# A nanobody against a Micrococcales Rieske protein

The binder covered a stretch of exposed β-strand and the neighbouring loops on a Rieske (2Fe-2S) protein from Micrococcales. This surface mixed small hydrophobic side chains with polar and charged groups.

Target: PGSSAPDSSAPRGQSGGSGADLVALSAVPVGGGVAAQDAAGRPLVVAQPKEGTIVAFSAICTHMGCTVAPQGGEFKCPCHGSVYALASGDNVSGPAPRPLAKVAVKVVKDKVVEA

Starting nanobody (VHH): QVQLVETGGGSVQAGDSLTLSCAASERNLNIVQLGWYRQVPGKEREPVAALQVADGRTNYADSVEGRFTISRDNAKNTMYLRMSSLKPEDTAVYYCAAEVLTSGRRFDIYWGQGTQVTVSS

Predicted starting complex, target first:
């Protein structure tokens, strides 16, 4: 009983309440963000642009694939200085040609999890 | 502290191949990305190649796509940049870099000291 079927052993498209925890909600500063990684180890940034609003993005800079970090209410790439907006991931300045890829997240109890 | 050591640089002629190596001194870091960068005097350091540790995906600068290959040997804790069909414009100091997710929930980047590659026509 309780054993999973082979075809459903990878429920990534159906993640529910106990999906991969990214960070504690309390660890995400309002007006800022934190670095994290998904269950596969891919780098993410998780932000709280306004109290109660949680967003997440791939941390992979769209210019040349460097890892961006939350800084000063934005996401900044250390390689060529690309800057992305905290709330939307939109590229604001620097050489990056596209926004950061969005990652769907939700808050479950006191945790930010991948949806 | 992470120490990265590049080797394999040197002088070659256009059309030659060269492989750079980057050995890391630390094994207990949560490295999320590895990369190679290069710098020509008077210009900004530019990324050349990157490798995402979690899934092995790679990215390359347009100027080197199809000619350079980044790879990793986990058993030796070593990263490589294989450079083929070298051109004089590939002349630069090449740096390896490691990006680490720290327990403080930030990404740090560690750099090597660089190795010179010179390509003569």

Numbering runs sequentially along each chain and follows no antibody scheme. All structures and binding changes here were computed, not observed in experiments. Each step was compared with the parent sequence, the best design up to that point.

## CDR3 and the target strand around Ala35

The first step was Leu101→Ile in CDR3, where leucine lay against the target's Ala35, Ala36 and Gln37. Introduced into the binder, it gave a lower predicted affinity and was dropped. Isoleucine reached the same residues, so the contacts did not explain the loss; branching at the β-carbon may have suited this spot less well.

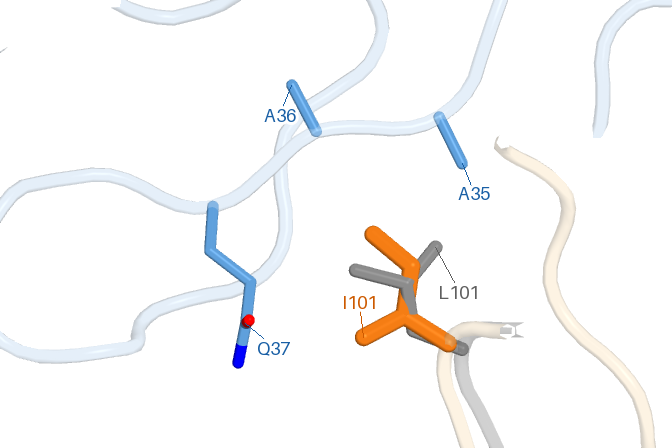
Leu101→Ile beside Ala35, Ala36 and Gln37, with the old side chain gray, the new one orange and target residues blue. Throughout, dashed lines are the polar contacts of just the one model drawn; the discussion ignores those that don't recur across predictions.

Leu101→Phe replaced the same leucine with an aromatic residue. In this binder, the change did not appreciably alter modelled binding, and leucine stayed. The ring also rested on the target's Ala35, Ala36 and Gln37, suggesting room for a larger hydrophobic group but no reward for it.

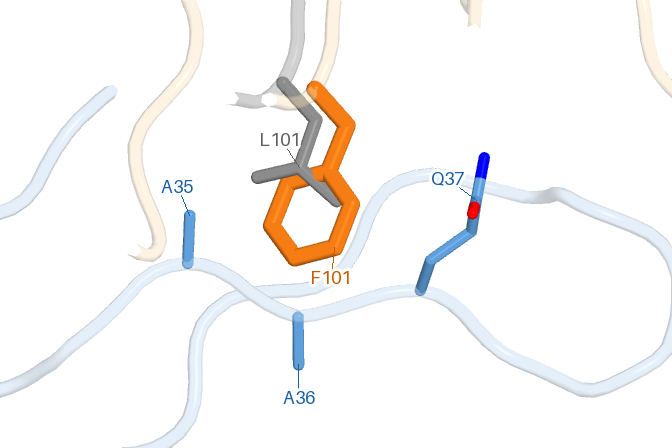
Leu101→Phe beside the target's Ala35, Ala36 and Gln37.

Arg105→Tyr changed a CDR3 residue that leaned on the target's Val23 and Val34 and made a backbone-to-backbone hydrogen bond with Ala35. Adding it was expected to make binding tighter, and it entered the parent sequence. Tyrosine preserved those contacts and also reached Ala27. The gain may have owed as much to removing a charge from this nonpolar patch as to adding the ring.

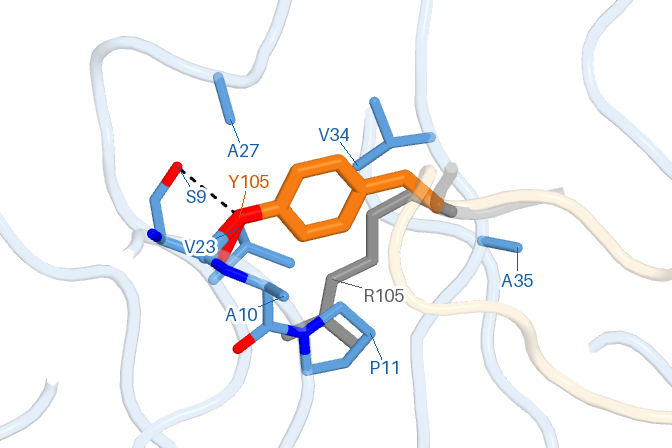
Arg105→Tyr with the target's Val23, Ala27, Val34 and Ala35, and Ser9 to Pro11.

Leu101→Thr put a small polar residue in place of the leucine on the target's Ala35 to Gln37. This binder was predicted to bind far less avidly than the parent sequence and was discarded. It could not be placed reliably on the target. Threonine is β-branched like isoleucine and offers less hydrophobic surface, which may have compounded the penalty.

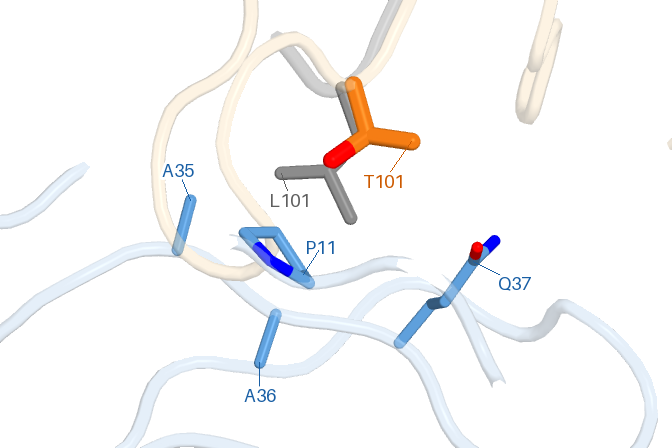
Leu101→Thr, laid onto the earlier design's pose, with the target's Pro11, Ala35, Ala36 and Gln37.

Ala54→Pro and Tyr105→Leu came together. Ala54, in CDR2, touched the target's Gly41 and Arg42, while Tyr105 covered Val23, Ala27 and Val34. The pair compromised the computed affinity and was not kept. Proline retained alanine's contacts, and leucine held the backbone bond to Ala35 but missed Ala27. Elsewhere, the binder's Ala61 and Glu99 lost their packing on the target's Met64 and Thr67, respectively. This step alone could not apportion the loss.

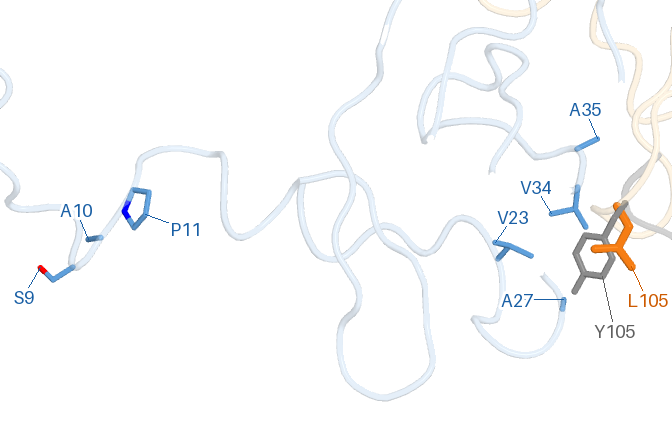
Tyr105→Leu with the target's Val23, Ala27, Val34 and Ala35, and Ser9 to Pro11.

Tyr105→Asn exchanged the ring on that same patch for a short amide. It left predicted binding about the same, so tyrosine remained. Asparagine gave up the target's Val23 and Ala27, but kept Val34 and the backbone pairing, and added a hydrogen bond to the Ala35 backbone. The binder's Gln52 also gained a bond to the target's Gly65 backbone, while its Pro47 left Cys66. Polar contacts may have offset the lost packing.

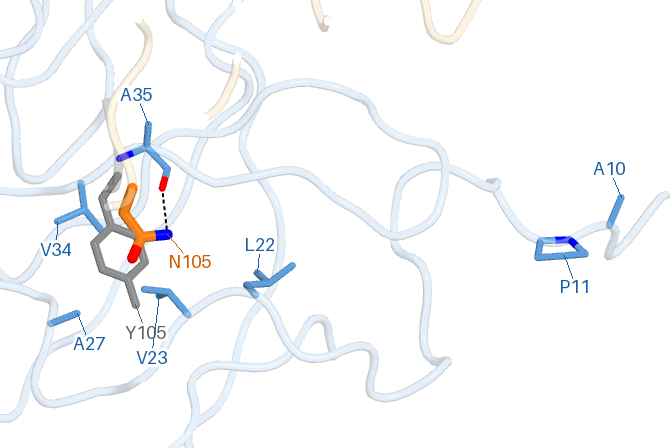
Tyr105→Asn near the target's Leu22, Val23, Ala27, Val34 and Ala35, with Ala10 and Pro11.

## Around the target's Thr67

Gln33→Lys altered a CDR1 residue that hydrogen-bonded to the target's Thr67 and the backbone of Gly65. The change was expected to tighten binding and was carried forward. Lysine only grazed Gly65, Cys66 and Thr67, and the binder's Glu99 stopped packing on Thr67, but its Gln52 now bonded to the Gly65 backbone. Lysine may have helped by freeing that site for Gln52, though its own contacts explained little.

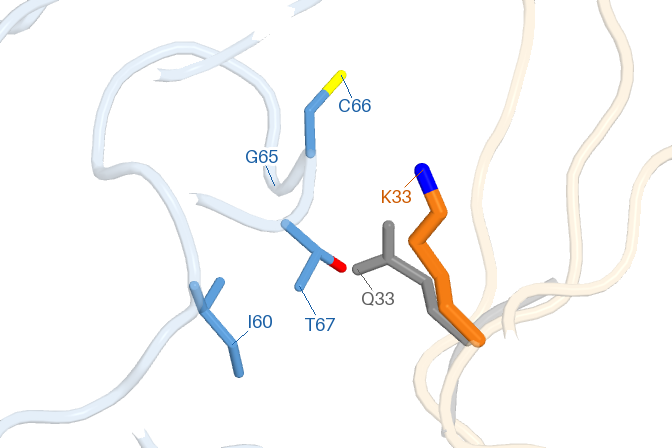
Gln33→Lys with the target's Ile60, Gly65, Cys66 and Thr67.

Phe107→Trp enlarged a CDR3 ring that sat among the target's Ala35, Pro43, Ala59 and Thr67. The variant was predicted to bind much less avidly than the parent sequence and was rejected. Tryptophan kept those neighbours, reached Ala69 and hydrogen-bonded to the Val68 backbone, but the binder's Val32 came away from Pro43. The bigger ring probably fitted only by disturbing the packing around it.

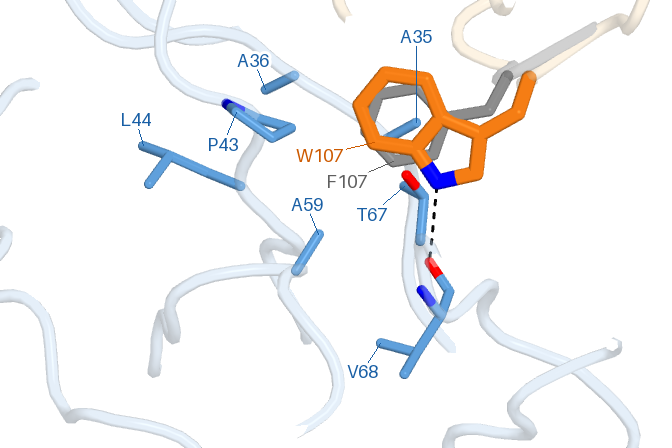
Phe107→Trp among the target's Ala35, Ala36, Pro43, Leu44, Ala59, Thr67 and Val68.

Lys33→His replaced the lysine that brushed the target's Gly65 to Thr67. It lowered the modelled affinity, and lysine stayed. Histidine bonded to the Gly65 backbone and pressed against Cys66. As with glutamine, closer contact did not pay, so lysine's flexibility or charge may have mattered more.

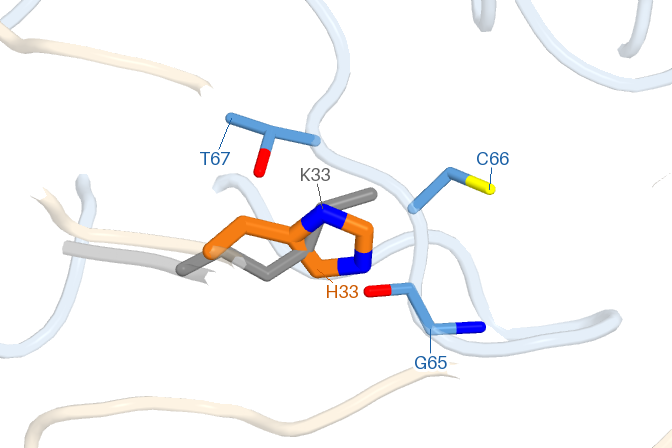
Lys33→His beside the target's Gly65, Cys66 and Thr67.

Arg57→Ile and Glu99→Asp were made together. Arg57, in CDR2, had no lasting contact with the target, while Glu99, in CDR3, hydrogen-bonded to its Thr67. The pair boosted predicted binding, and both joined the parent sequence. Ile57 also stayed clear of the target, whereas Asp99 kept the bond and packed against Thr67. The shorter acid may have fitted more snugly, but neither change was tested alone.

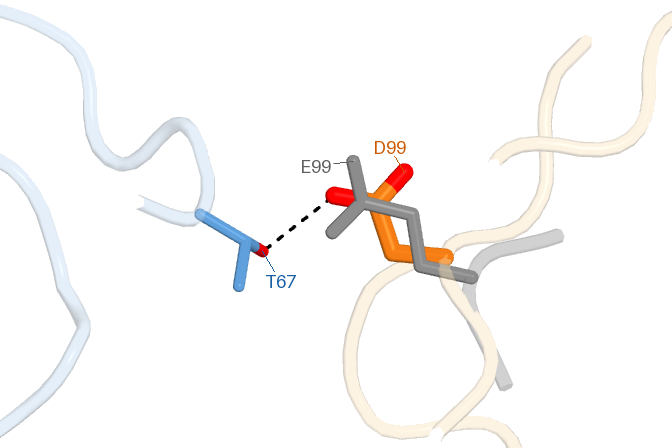
Glu99→Asp beside the target's Thr67.

## CDR1, CDR2 and the target's Arg42

Asn28→Thr changed a CDR1 residue with no persistent target contact. It was expected to make binding little different and was not adopted. Threonine likewise found no partner, consistent with a peripheral position. Elsewhere, the binder's Asp55 formed a salt bridge with the target's Arg42, and its Asp99 lost its packing on Thr67.

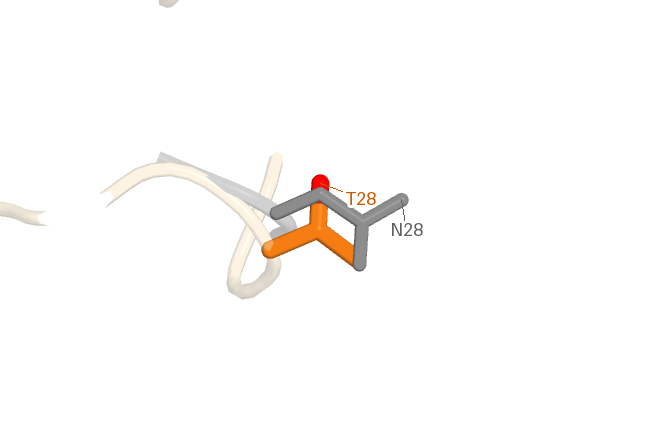
Asn28→Thr, with no target residue close enough to be drawn.

Asp55→Asn neutralised a CDR2 residue that, in the parent sequence, only just reached the target's Arg42. This binder was predicted to bind far less avidly, so aspartate was retained. Asparagine made equally faint contact. Because the two are similar in shape, the loss pointed to charge: aspartate could attract Arg42 without a steady salt bridge, as it had formed one in the starting design.

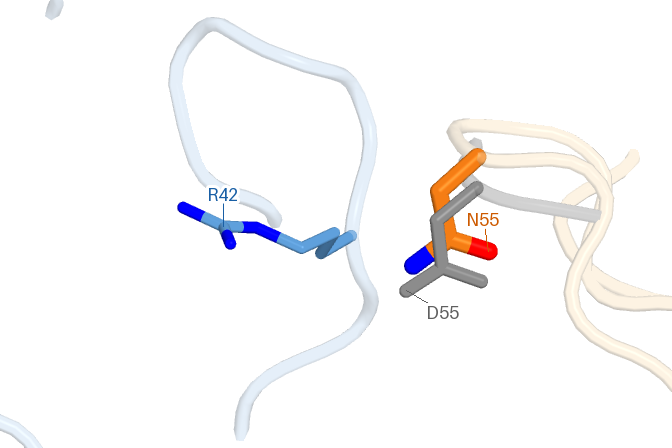
Asp55→Asn beside the target's Arg42.

Gln52→Lys replaced the CDR2 glutamine that rested on the target's Ile60 and bonded to the Gly65 backbone. It severely compromised the computed affinity and was dropped. No dependable binding arrangement emerged. Losing the amide and placing a positive charge near the target's Arg42 and the binder's Lys33 could both have contributed.

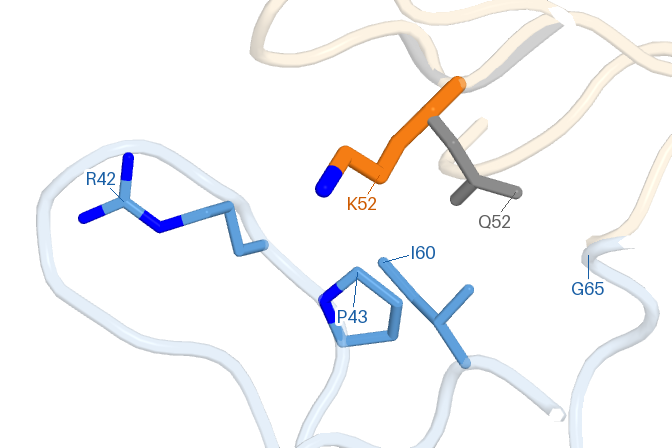
Gln52→Lys, laid onto the earlier design's pose, with the target's Arg42, Pro43, Ile60 and Gly65.

Asp55→Gly and Asp99→Ile removed two acids at once, the first near the target's Arg42 and the second bonded to its Thr67. Together they sharply reduced predicted binding, and neither was kept. The position of this binder on the target was uncertain. Given the asparagine result, losing the charge at 55 might have sufficed, so the effect of Ile99 remained unknown.

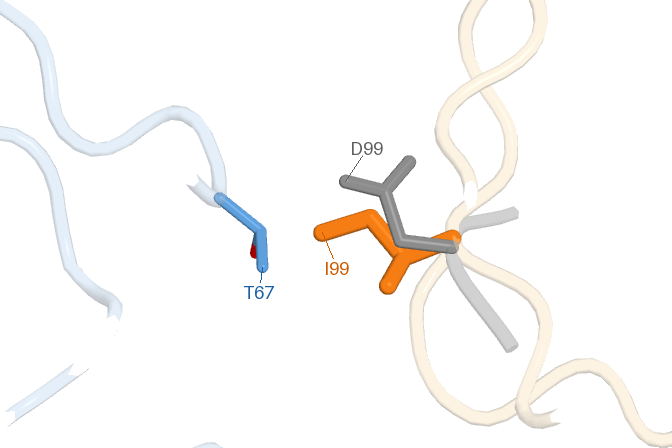
Asp99→Ile beside the target's Thr67.

## The CDR3 loop and the target's Met64 region

Ser103→Arg changed a CDR3 residue that made no regular contact with the target. Adding it was expected to leave binding about the same, and serine stayed. Arginine did not settle against the target either, so its extra length and charge probably remained in solvent.

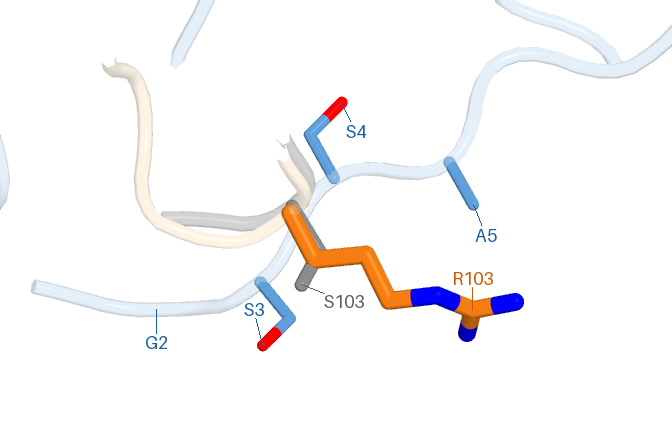
Ser103→Arg, with the old binder laid onto the new pose, near the target's Gly2, Ser3, Ser4 and Ala5.

Phe107→Leu shrank the side chain lodged among the target's Ala35, Pro43, Ala59 and Thr67. The variant was predicted to bind much less avidly than the parent sequence and was set aside. Leucine touched only Thr67, and the binder's Asp99 no longer packed there. Taken with tryptophan, this suggested a hollow closely matched to a phenyl ring.

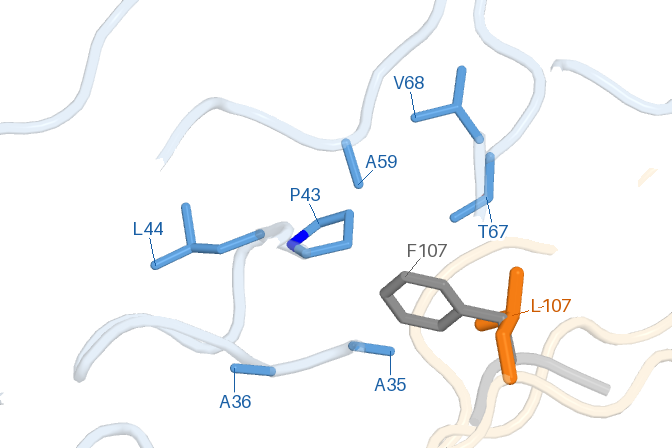
Phe107→Leu among the target's Ala35, Ala36, Pro43, Leu44, Ala59, Thr67 and Val68.

Tyr105→Leu, now on its own, replaced the tyrosine covering the target's Val23, Ala27 and Val34. The modelled affinity was essentially conserved, and the parent sequence stood. Leucine lost Ala27 but kept both valines and the backbone bond to Ala35, while the binder's Asp55 formed its salt bridge with Arg42. The ring thus seemed dispensable. This also cast suspicion on Ala54→Pro in the earlier pair, although the parent sequence had since changed.

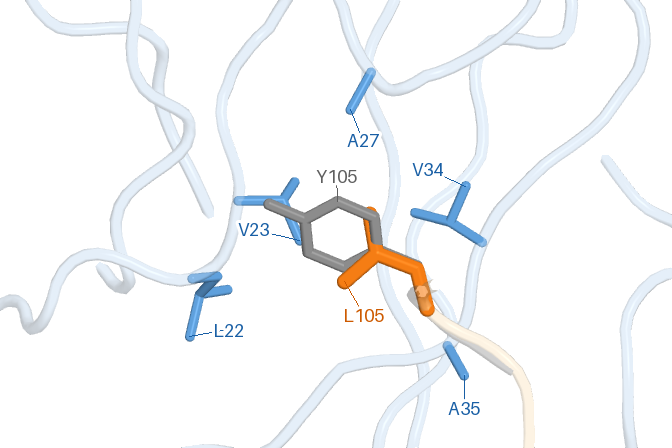
Tyr105→Leu with the target's Leu22, Val23, Ala27, Val34 and Ala35.

Lys33→Ile was combined with Asn59→Tyr. Lys33 skimmed the target's Gly65 to Thr67, and Asn59, in CDR2, lay on its Met64. The pair greatly reduced predicted binding and was discarded. Isoleucine packed on Thr67, tyrosine spread over Ile60, Met64 and Gly65, and the binder's Asp55 packed and formed a salt bridge with Arg42. However, its Gln52 lost the bond to Gly65. Either change might have crowded out that bond.

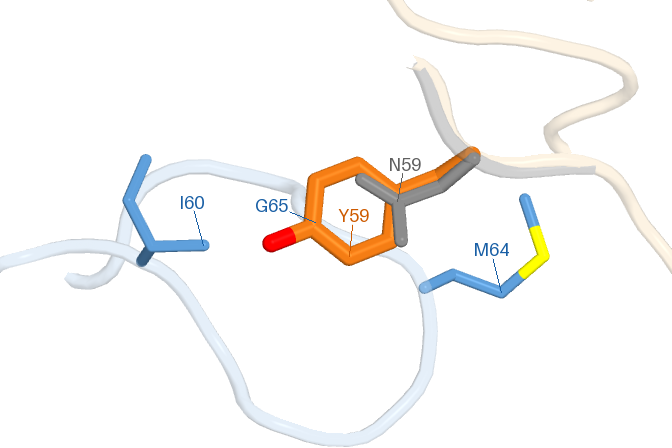
Asn59→Tyr, with the old binder laid onto the new pose, beside the target's Ile60, Met64 and Gly65.

## The design and its interface

The best design carried Gln33→Lys, Arg57→Ile, Glu99→Asp and Arg105→Tyr. It was predicted to bind far better than the starting nanobody, with a confidently modelled interface.

Final sequence: QVQLVETGGGSVQAGDSLTLSCAASERNLNIVKLGWYRQVPGKEREPVAALQVADGITNYADSVEGRFTISRDNAKNTMYLRMSSLKPEDTAVYYCAADVLTSGYRFDIYWGQGTQVTVSS

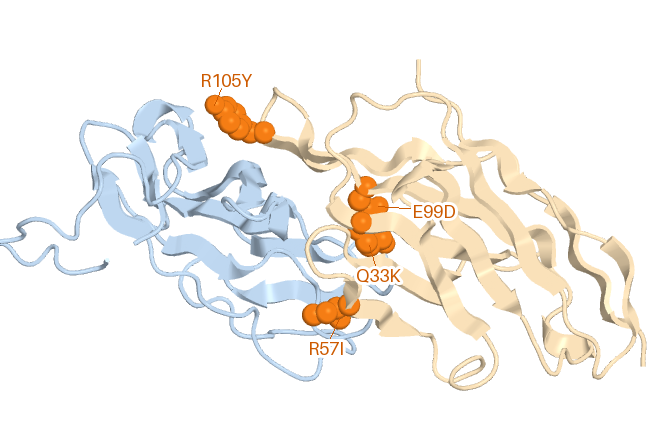
The whole final complex, with the target pale blue, the binder pale orange and side chains that differ from the start as orange spheres.

Against this target, the predictions favored a hydrophobic CDR3 core: phenylalanine at binder position 107, and leucine or phenylalanine at 101 along the target's Ala35 to Gln37. Position 105 paired with the Ala35 backbone in every variant and accepted tyrosine, leucine or asparagine, all uncharged.

Around that core, the favored binder residues were Gln52 against the target's Ile60 and Gly65, a negative charge at 55 near Arg42, and lysine at 33. Asp99, bonded to Thr67, was favored in combination with Ile57. The framework's Tyr37, Pro47 and Ala61 covered the target's Met64, Cys79 and His80 but were never varied, and positions 28 and 103 were indifferent to the changes tried.

The predictions argued against β-branched residues at 101, a larger or smaller side chain at 107, lysine at 52, histidine at 33 and neutralising Asp55. Extra contacts were no guarantee of stronger predicted binding, particularly when they came at the cost of a neighbouring interaction.